# Tuning a nanobody against a MoaD/ThiS family protein

The target is a MoaD/ThiS family protein from Bacillaceae: MSVQITFSGSLVNQSTPEVWNVLEEEFESVILLLKKEKPSLYKKIIDSNGNFRSFVGVYLNGTQLEGHFKDIKLRQNDEVLFIGSVAGG

The starting binder is a nanobody: QVQLVEYGGGSVQAGGYLRLSCVASGSVDRIILMGWYRQAPGKERELVASIYSDGDKKYADSVKGRFTISRDNAKNTVYLQMNSLKPEDTAVYYCAAILRGRGISAYWGQGTQVTVSS

This is the structural model for those sequences.
Amino acid sequence: MSVQITFSGSLVNQSTPEVWNVLEEEFESVILLLKKEKPSLYKKIIDSNGNFRSFVGVYLNGTQLEGHFKDIKLRQNDEVLFIGSVAGG
Amino acid sequence: QVQLVEYGGGSVQAGGYLRLSCVASGSVDRIILMGWYRQAPGKERELVASIYSDGDKKYADSVKGRFTISRDNAKNTVYLQMNSLKPEDTAVYYCAAILRGRGISAYWGQGTQVTVSS
Repeated sequence: MSVQITFSGSLVNQSTPEVWNVLEEEFESVILLLKKEKPSLYKKIIDSNGNFRSFVGVYLNGTQLEGHFKDIKLRQNDEVLFIGSVAGG
Repeated sequence: QVQLVEYGGGSVQAGGYLRLSCVASGSVDRIILMGWYRQAPGKERELVASIYSDGDKKYADSVKGRFTISRDNAKNTVYLQMNSLKPEDTAVYYCAAILRGRGISAYWGQGTQVTVSS
């Protein structure tokens, strides 16, 4: 059982995406893990109020999340995508 | 890459206790988190308890006050002390770990059966 998290290459400044396979059952726990393990990436994704930054698209199984994550549950084989630079440009 | 081996499963009457252990070997220096998950027949697998490398712990609401997770770093072993067992705790209990590397990877043990009879 695992949840796959993908961070787009542009978001992590790499030619290839960064992929995590995690055991967390709550989206909030994924964000806490991100803060613990990759604080610079955390700051790119989460603003000072604890919300997703407007430049970052966040998708759960292809459905965009609306900027909060407190009550979002994760299930086996869920796919989460973080993608940066979604603004026109 | 780690290998996880569970010990301590078995059968016990309600109100009893068991202690599970999970021994990790391999790239243990990369472990971010170890934990216990369980799956009863016909149910989804659920978190029971986890412990981060920094010592932070997390418990499912259903086991708070009855189960305790702990770690012996010298032995690379995580324990689950299960007190006041209920028939509802009957499940296969899996040890799991996540490790840092290029990204983050998850590893599972083979599982150990816990049966609590009324």

Residues are numbered sequentially along each chain, without an antibody numbering scheme. All structures and outcomes here come from computer prediction, not measurement.

The nanobody's CDR3 lies along a target strand, where I104 forms a backbone hydrogen bond with the target's N21. The binder's I98, I104 and A106 cover a hydrophobic patch made of the target's W20, L23 and L33, and framework residues Y37 and W108 also reach L23. On a neighbouring target helix, K36 pairs with the binder's D54 and D56, and E37 with its R100. Each trial is compared with the best design so far, called the reference.

1. How does binding shift with I98->W + I104->F? I98 rests on the target's L23 and L33, and I104 on W20 and L33. Predicted binding drops sharply, and no reliable pose emerges. The aromatic rings may be too bulky for this patch, though either substitution could be responsible.

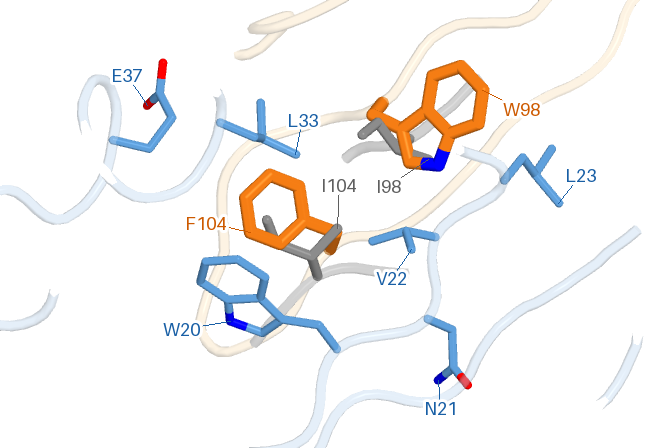
I98->W + I104->F near the target's W20, L23 and L33, with old side chains gray, new ones orange and target residues blue. Here and below, any dashes link polar atoms that lie close in one sampled model; the discussion ignores those that don't recur across predictions.

2. Would D54->E + S105->G be preferred over the reference? D54 forms a salt bridge with the target's K36, while S105 grazes N21. No, the reference is predicted to bind far better, and the variant's placement is uncertain. Glutamate keeps the charge, so its extra length or a glycine-loosened CDR3 may be the problem.

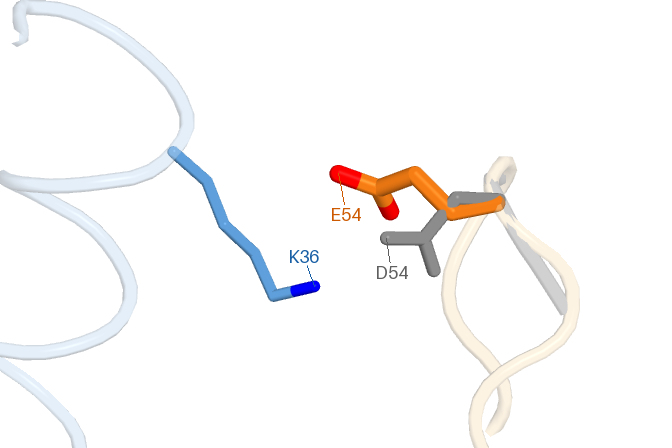
D54->E beside the target's K36, overlaid on the earlier pose.

3. Does R102->G + A106->E make a better or a worse binder? R102 only brushes the target's E18, and A106 sits against L23. A much worse one, by prediction, with no dependable pose. Burying a carboxylate against leucine would be costly, although the glycine may contribute too.

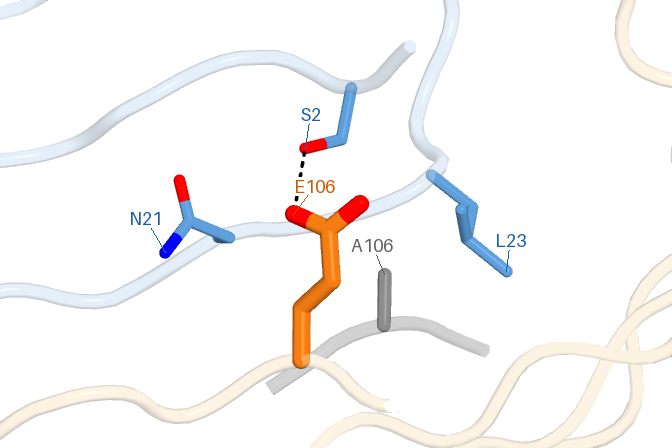
A106->E with the target's S2, N21 and L23.

4. Does R102->I + G103->R compromise recognition? Both old residues skim the target's E18, and G103 also passes V19 and W20. Yes, predicted recognition suffers. R103 packs on V19, and the binder's A106 gains a backbone bond to N21 and contact with V22, but I98 and I104 leave the target's L33. The loop seems to trade away useful hydrophobic packing.

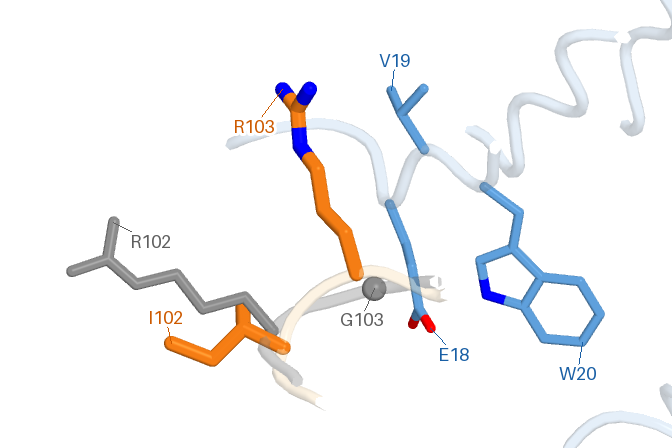
R102->I + G103->R by the target's E18, V19 and W20.

5. Does Y52->A + I104->F lose or gain affinity? Y52 hydrogen-bonds to the target's E24 and leans on K36, while I104 covers W20 and L33. It is predicted to lose a great deal, and no convincing pose remains. Alanine cannot replace the tyrosine's contacts, and phenylalanine may crowd the patch.

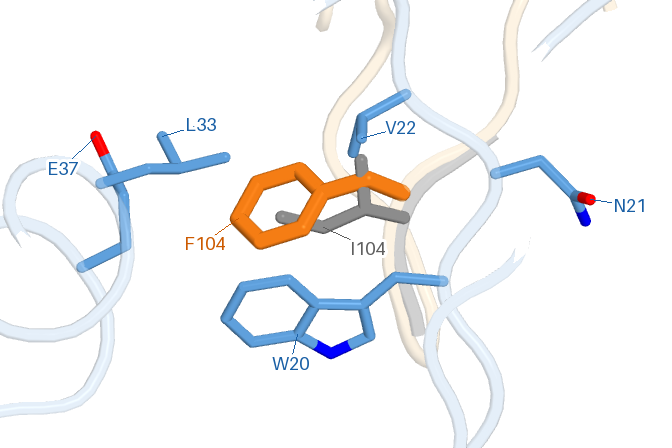
I104->F among the target's W20, N21, L33 and E37.

6. Is binding better or worse after D54->E + I98->R? D54 pairs with the target's K36, and I98 lies on L23 and L33. Far worse in the model, which cannot place the binder with confidence. Arginine's charge seems ill suited to these leucines, but D54->E also appeared in trial 2 and may share the blame.

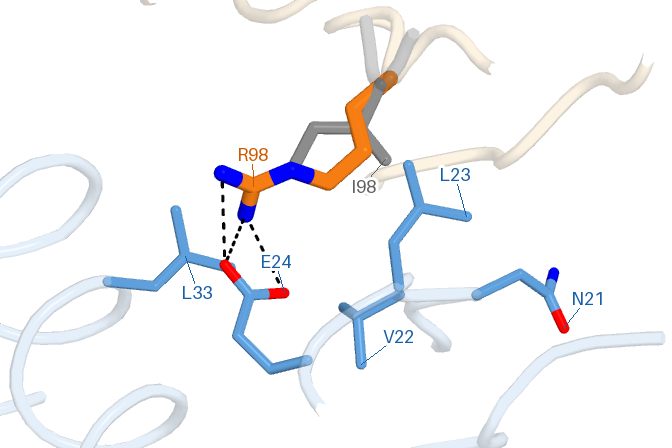
I98->R near the target's V22, L23 and L33.

7. What happens to binding with A97->F + A106->G? A97 has marginal contact with the target's L23, whereas A106 packs against it. Predicted binding weakens. F97 still hardly reaches L23, and G106 swaps packing for a backbone bond to N21. The binder's Y37 loses its packing on L23, I98 and I104 lose the target's L33, and R100 bonds to the E37 backbone but nears the like-charged K38. Thinner hydrophobic cover is a plausible cause.

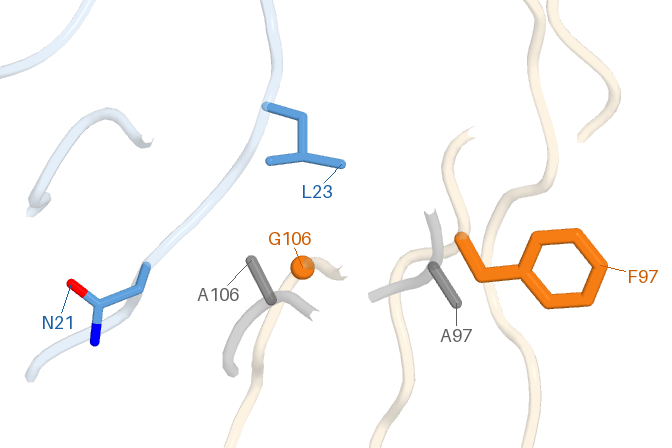
A97->F + A106->G beside the target's N21 and L23.

8. Would A96->F + I104->H engage the target better than the reference? A96 lies at the edge of the target's L23, and I104 spans W20 and L33. No, the prediction strongly favors the reference and gives the variant no clear pose. Histidine is more polar than isoleucine, and phenylalanine may not fit where alanine did.

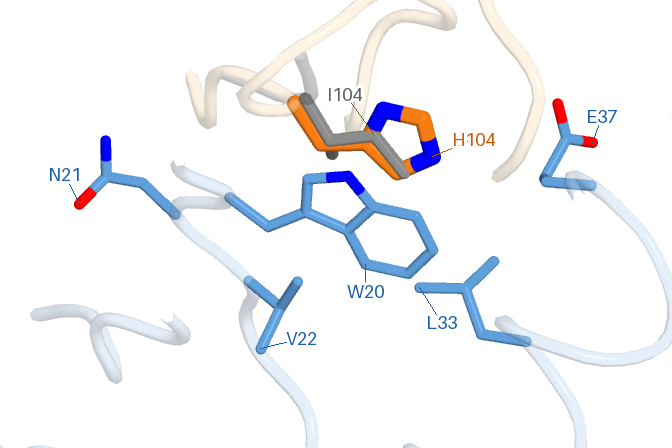
I104->H near the target's W20, N21 and L33, overlaid on the earlier pose.

9. Is the nanobody a better or a worse binder with D54->E + I104->P? D54 holds the target's K36, and I104 both covers the patch and bonds to N21 through its backbone. It is predicted to be much worse, with an unresolved pose. Proline lacks a backbone NH and may disrupt the pairing with the strand, though the glutamate's part cannot be separated.

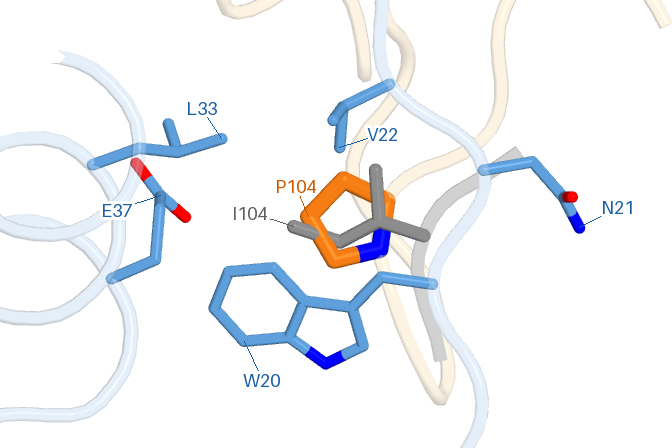
I104->P with the target's W20, N21 and L33.

10. Do I104->Y + A106->F impair recognition? I104 contacts the target's W20 and L33, and A106 contacts L23. Yes, computed recognition falls steeply, leaving no trustworthy pose. Large rings here could push CDR3 off the strand it follows.

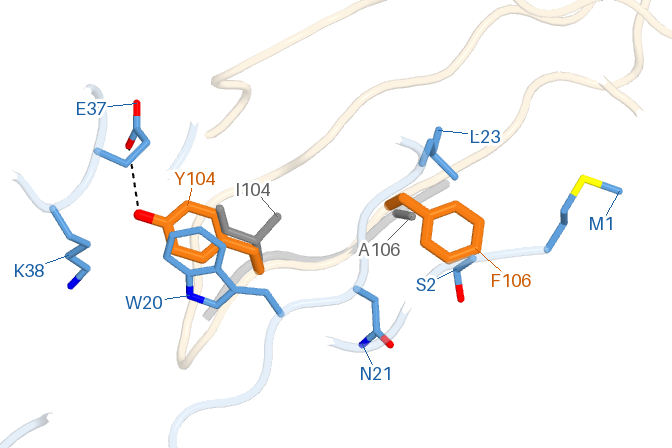
I104->Y + A106->F near the target's W20, N21, L23 and E37.

11. Is affinity lost or gained with R100->Y + A106->I? R100 makes a salt bridge with the target's E37, and A106 nestles against L23. The predicted loss is large, and the model settles on no firm pose. Tyrosine gives up the charge pairing, while isoleucine may need more room than position 106 offers.

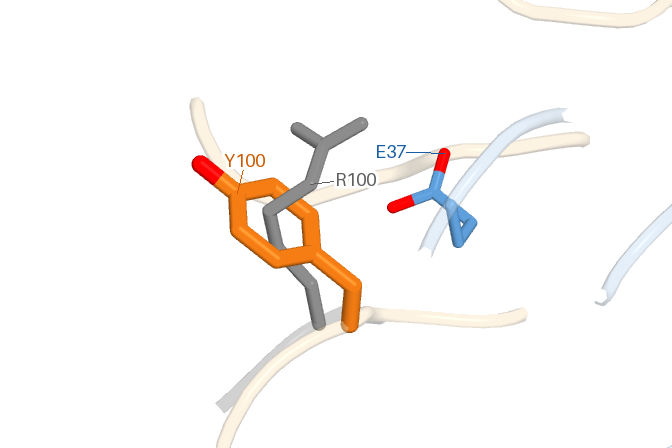
R100->Y beside the target's E37, overlaid on the earlier pose.

12. Would the nanobody bind better or worse after D54->G + A96->V? D54 pairs with the target's K36, and A96 just reaches L23. Far worse, according to the prediction, again without a reliable pose. Glycine removes a partner for the lysine, and branched valine may disturb the base of CDR3.

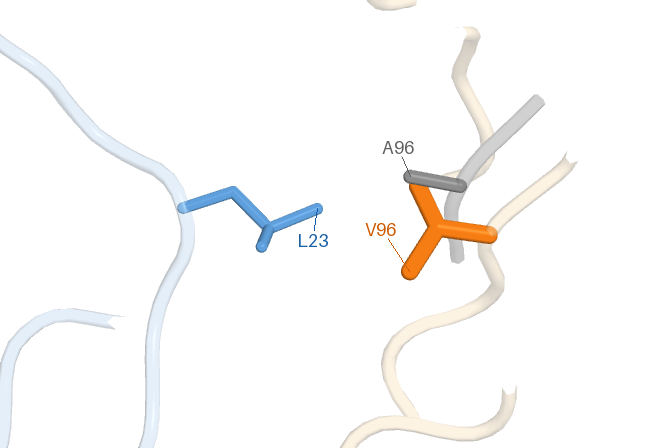
A96->V next to the target's L23.

13. Which way does binding move with I32->V + S105->T? I32 rests on the target's E37, and S105 lightly touches N21. Downward, in the model. The new residues keep those contacts and A106 gains a backbone bond to N21, but I98 and I104 slip off the target's L33. That loss, also seen in trials 4 and 7, may be the cause, though the contacts don't show why such mild substitutions produce it.

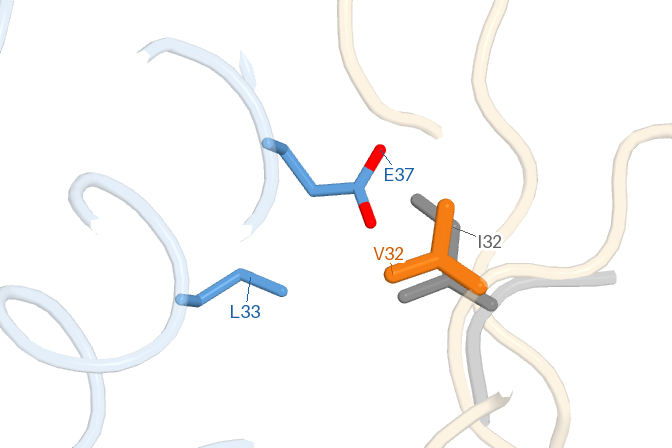
I32->V with the target's L33 and E37.

14. Would D56->E + I98->L be preferred over the reference? D56 forms a salt bridge with the target's K36, and I98 packs on L23 and L33. Yes, it is predicted to bind better and becomes the reference. E56 keeps the bridge, while L98 lies on V22 and L23, no longer on L33. Both preserve the chemistry and alter the shape, which may refine the fit, but neither can be credited alone.

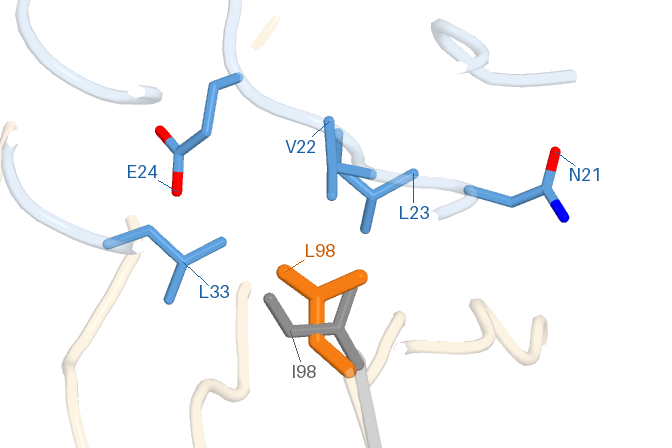
I98->L among the target's V22, L23 and L33.

15. Does I32->K + D54->Q give a better or a worse binder? I32 leans on the target's E37, and D54 pairs with K36. A far worse one is predicted, with no credible pose. Lysine could in principle pair with E37, but adding it while neutralizing D54 makes the surface facing K36 more positive, which is probably unfavorable.

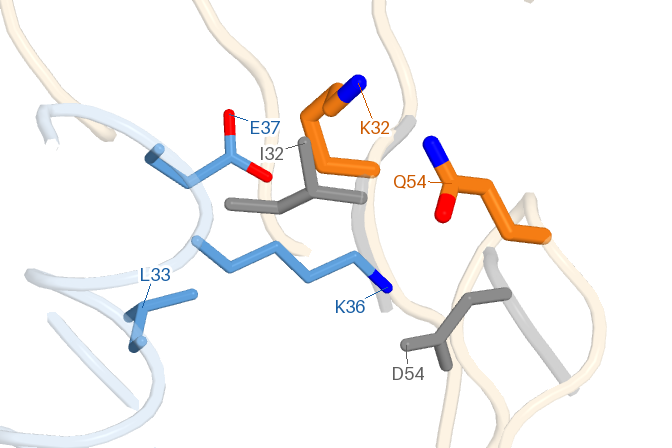
I32->K + D54->Q by the target's L33, K36 and E37.

16. Does V28->T + S105->N compromise recognition? V28 has no consistent target contact, and S105 only grazes the target's N21. No, predicted recognition improves, and both substitutions join the reference. T28 stays out of contact, while N105 hydrogen-bonds to N21. The binder's R45 gives up packing on M1 and gains a salt bridge to E24, K58 gains one to E25, and I104 reaches E37. Asparagine's longer, amide-tipped side chain is the likelier contributor, though it is not tested alone.

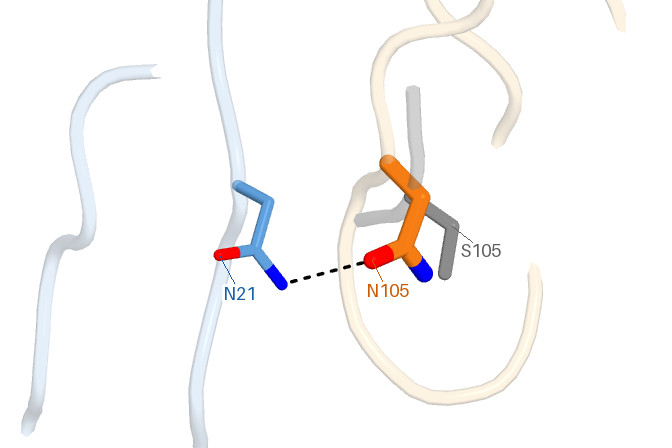
S105->N beside the target's N21.

17. Does L33->E + Y52->F gain or lose affinity? The binder's L33 brushes the target's L23, and Y52 now packs on L32 and K36. Predicted affinity falls a long way. The pose shifts, neither new residue keeps steady contact, and the binder's Y37 and R45 lose their hold on the target's E24. A new negative charge near this acidic loop may be responsible, perhaps along with the missing tyrosine hydroxyl.

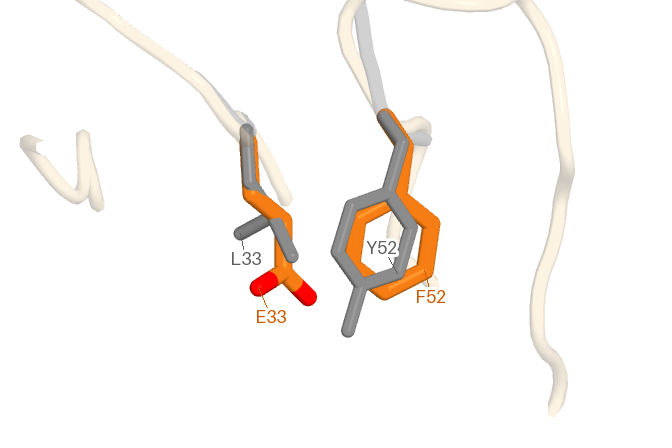
L33->E + Y52->F, with the old binder overlaid on the new pose and no target residue close enough to draw.

18. Is binding better or worse after R30->S + L33->E? R30 makes no lasting target contact, and the binder's L33 skims the target's L23. Worse, the model suggests. S30 stays clear of the target, but E33 sits near the like-charged E24. The binder's L47 gains a backbone bond to E25 and I104 reaches V22, yet Y37 and R45 again lose E24. Seeing this with Y52 intact points toward repulsion from E33.

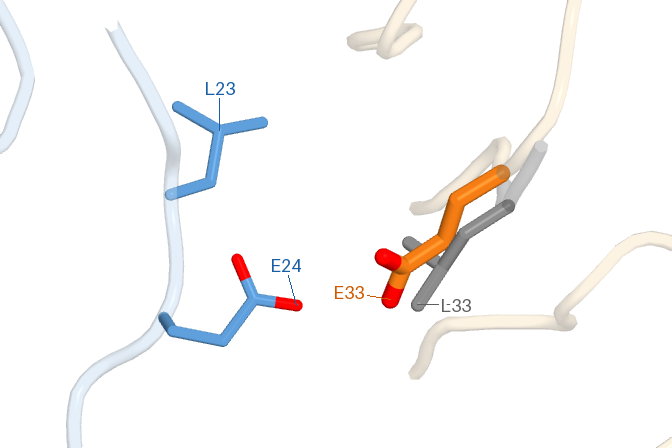
L33->E near the target's L23 and E24.

The best design comes from trial 16 and carries V28->T + D56->E + I98->L + S105->N. It is predicted to bind far better than the start, with moderate confidence in the modelled interface.

Its sequence is: QVQLVEYGGGSVQAGGYLRLSCVASGSTDRIILMGWYRQAPGKERELVASIYSDGEKKYADSVKGRFTISRDNAKNTVYLQMNSLKPEDTAVYYCAALLRGRGINAYWGQGTQVTVSS

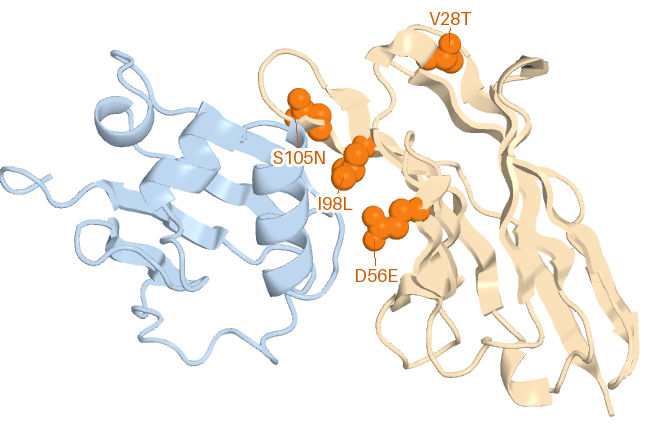
The final complex, with the target pale blue, the binder pale orange and side chains that differ from the start as orange spheres.

So what does this target want? The predictions favor compact hydrophobic side chains over its W20, V22, L23 and L33: leucine at binder position 98, isoleucine at 104 and alanine at 96 and 106, with Y37 and W108 also covering L23. The target's N21 takes backbone bonds from 104 and 106 and a side-chain bond from asparagine at 105.

Around that core, they favor complementary charges. The binder's D54 and E56 meet K36, with Y52 packed alongside, while R100 meets E37, R45 meets E24, K58 meets E25 and E44 meets R75.

They disfavor aromatic or charged residues at 98, 104 and 106, proline at 104, glutamate at binder position 33 and the replacements tried for D54. Every substitution came paired with another, so these warnings apply most firmly to the combinations tried.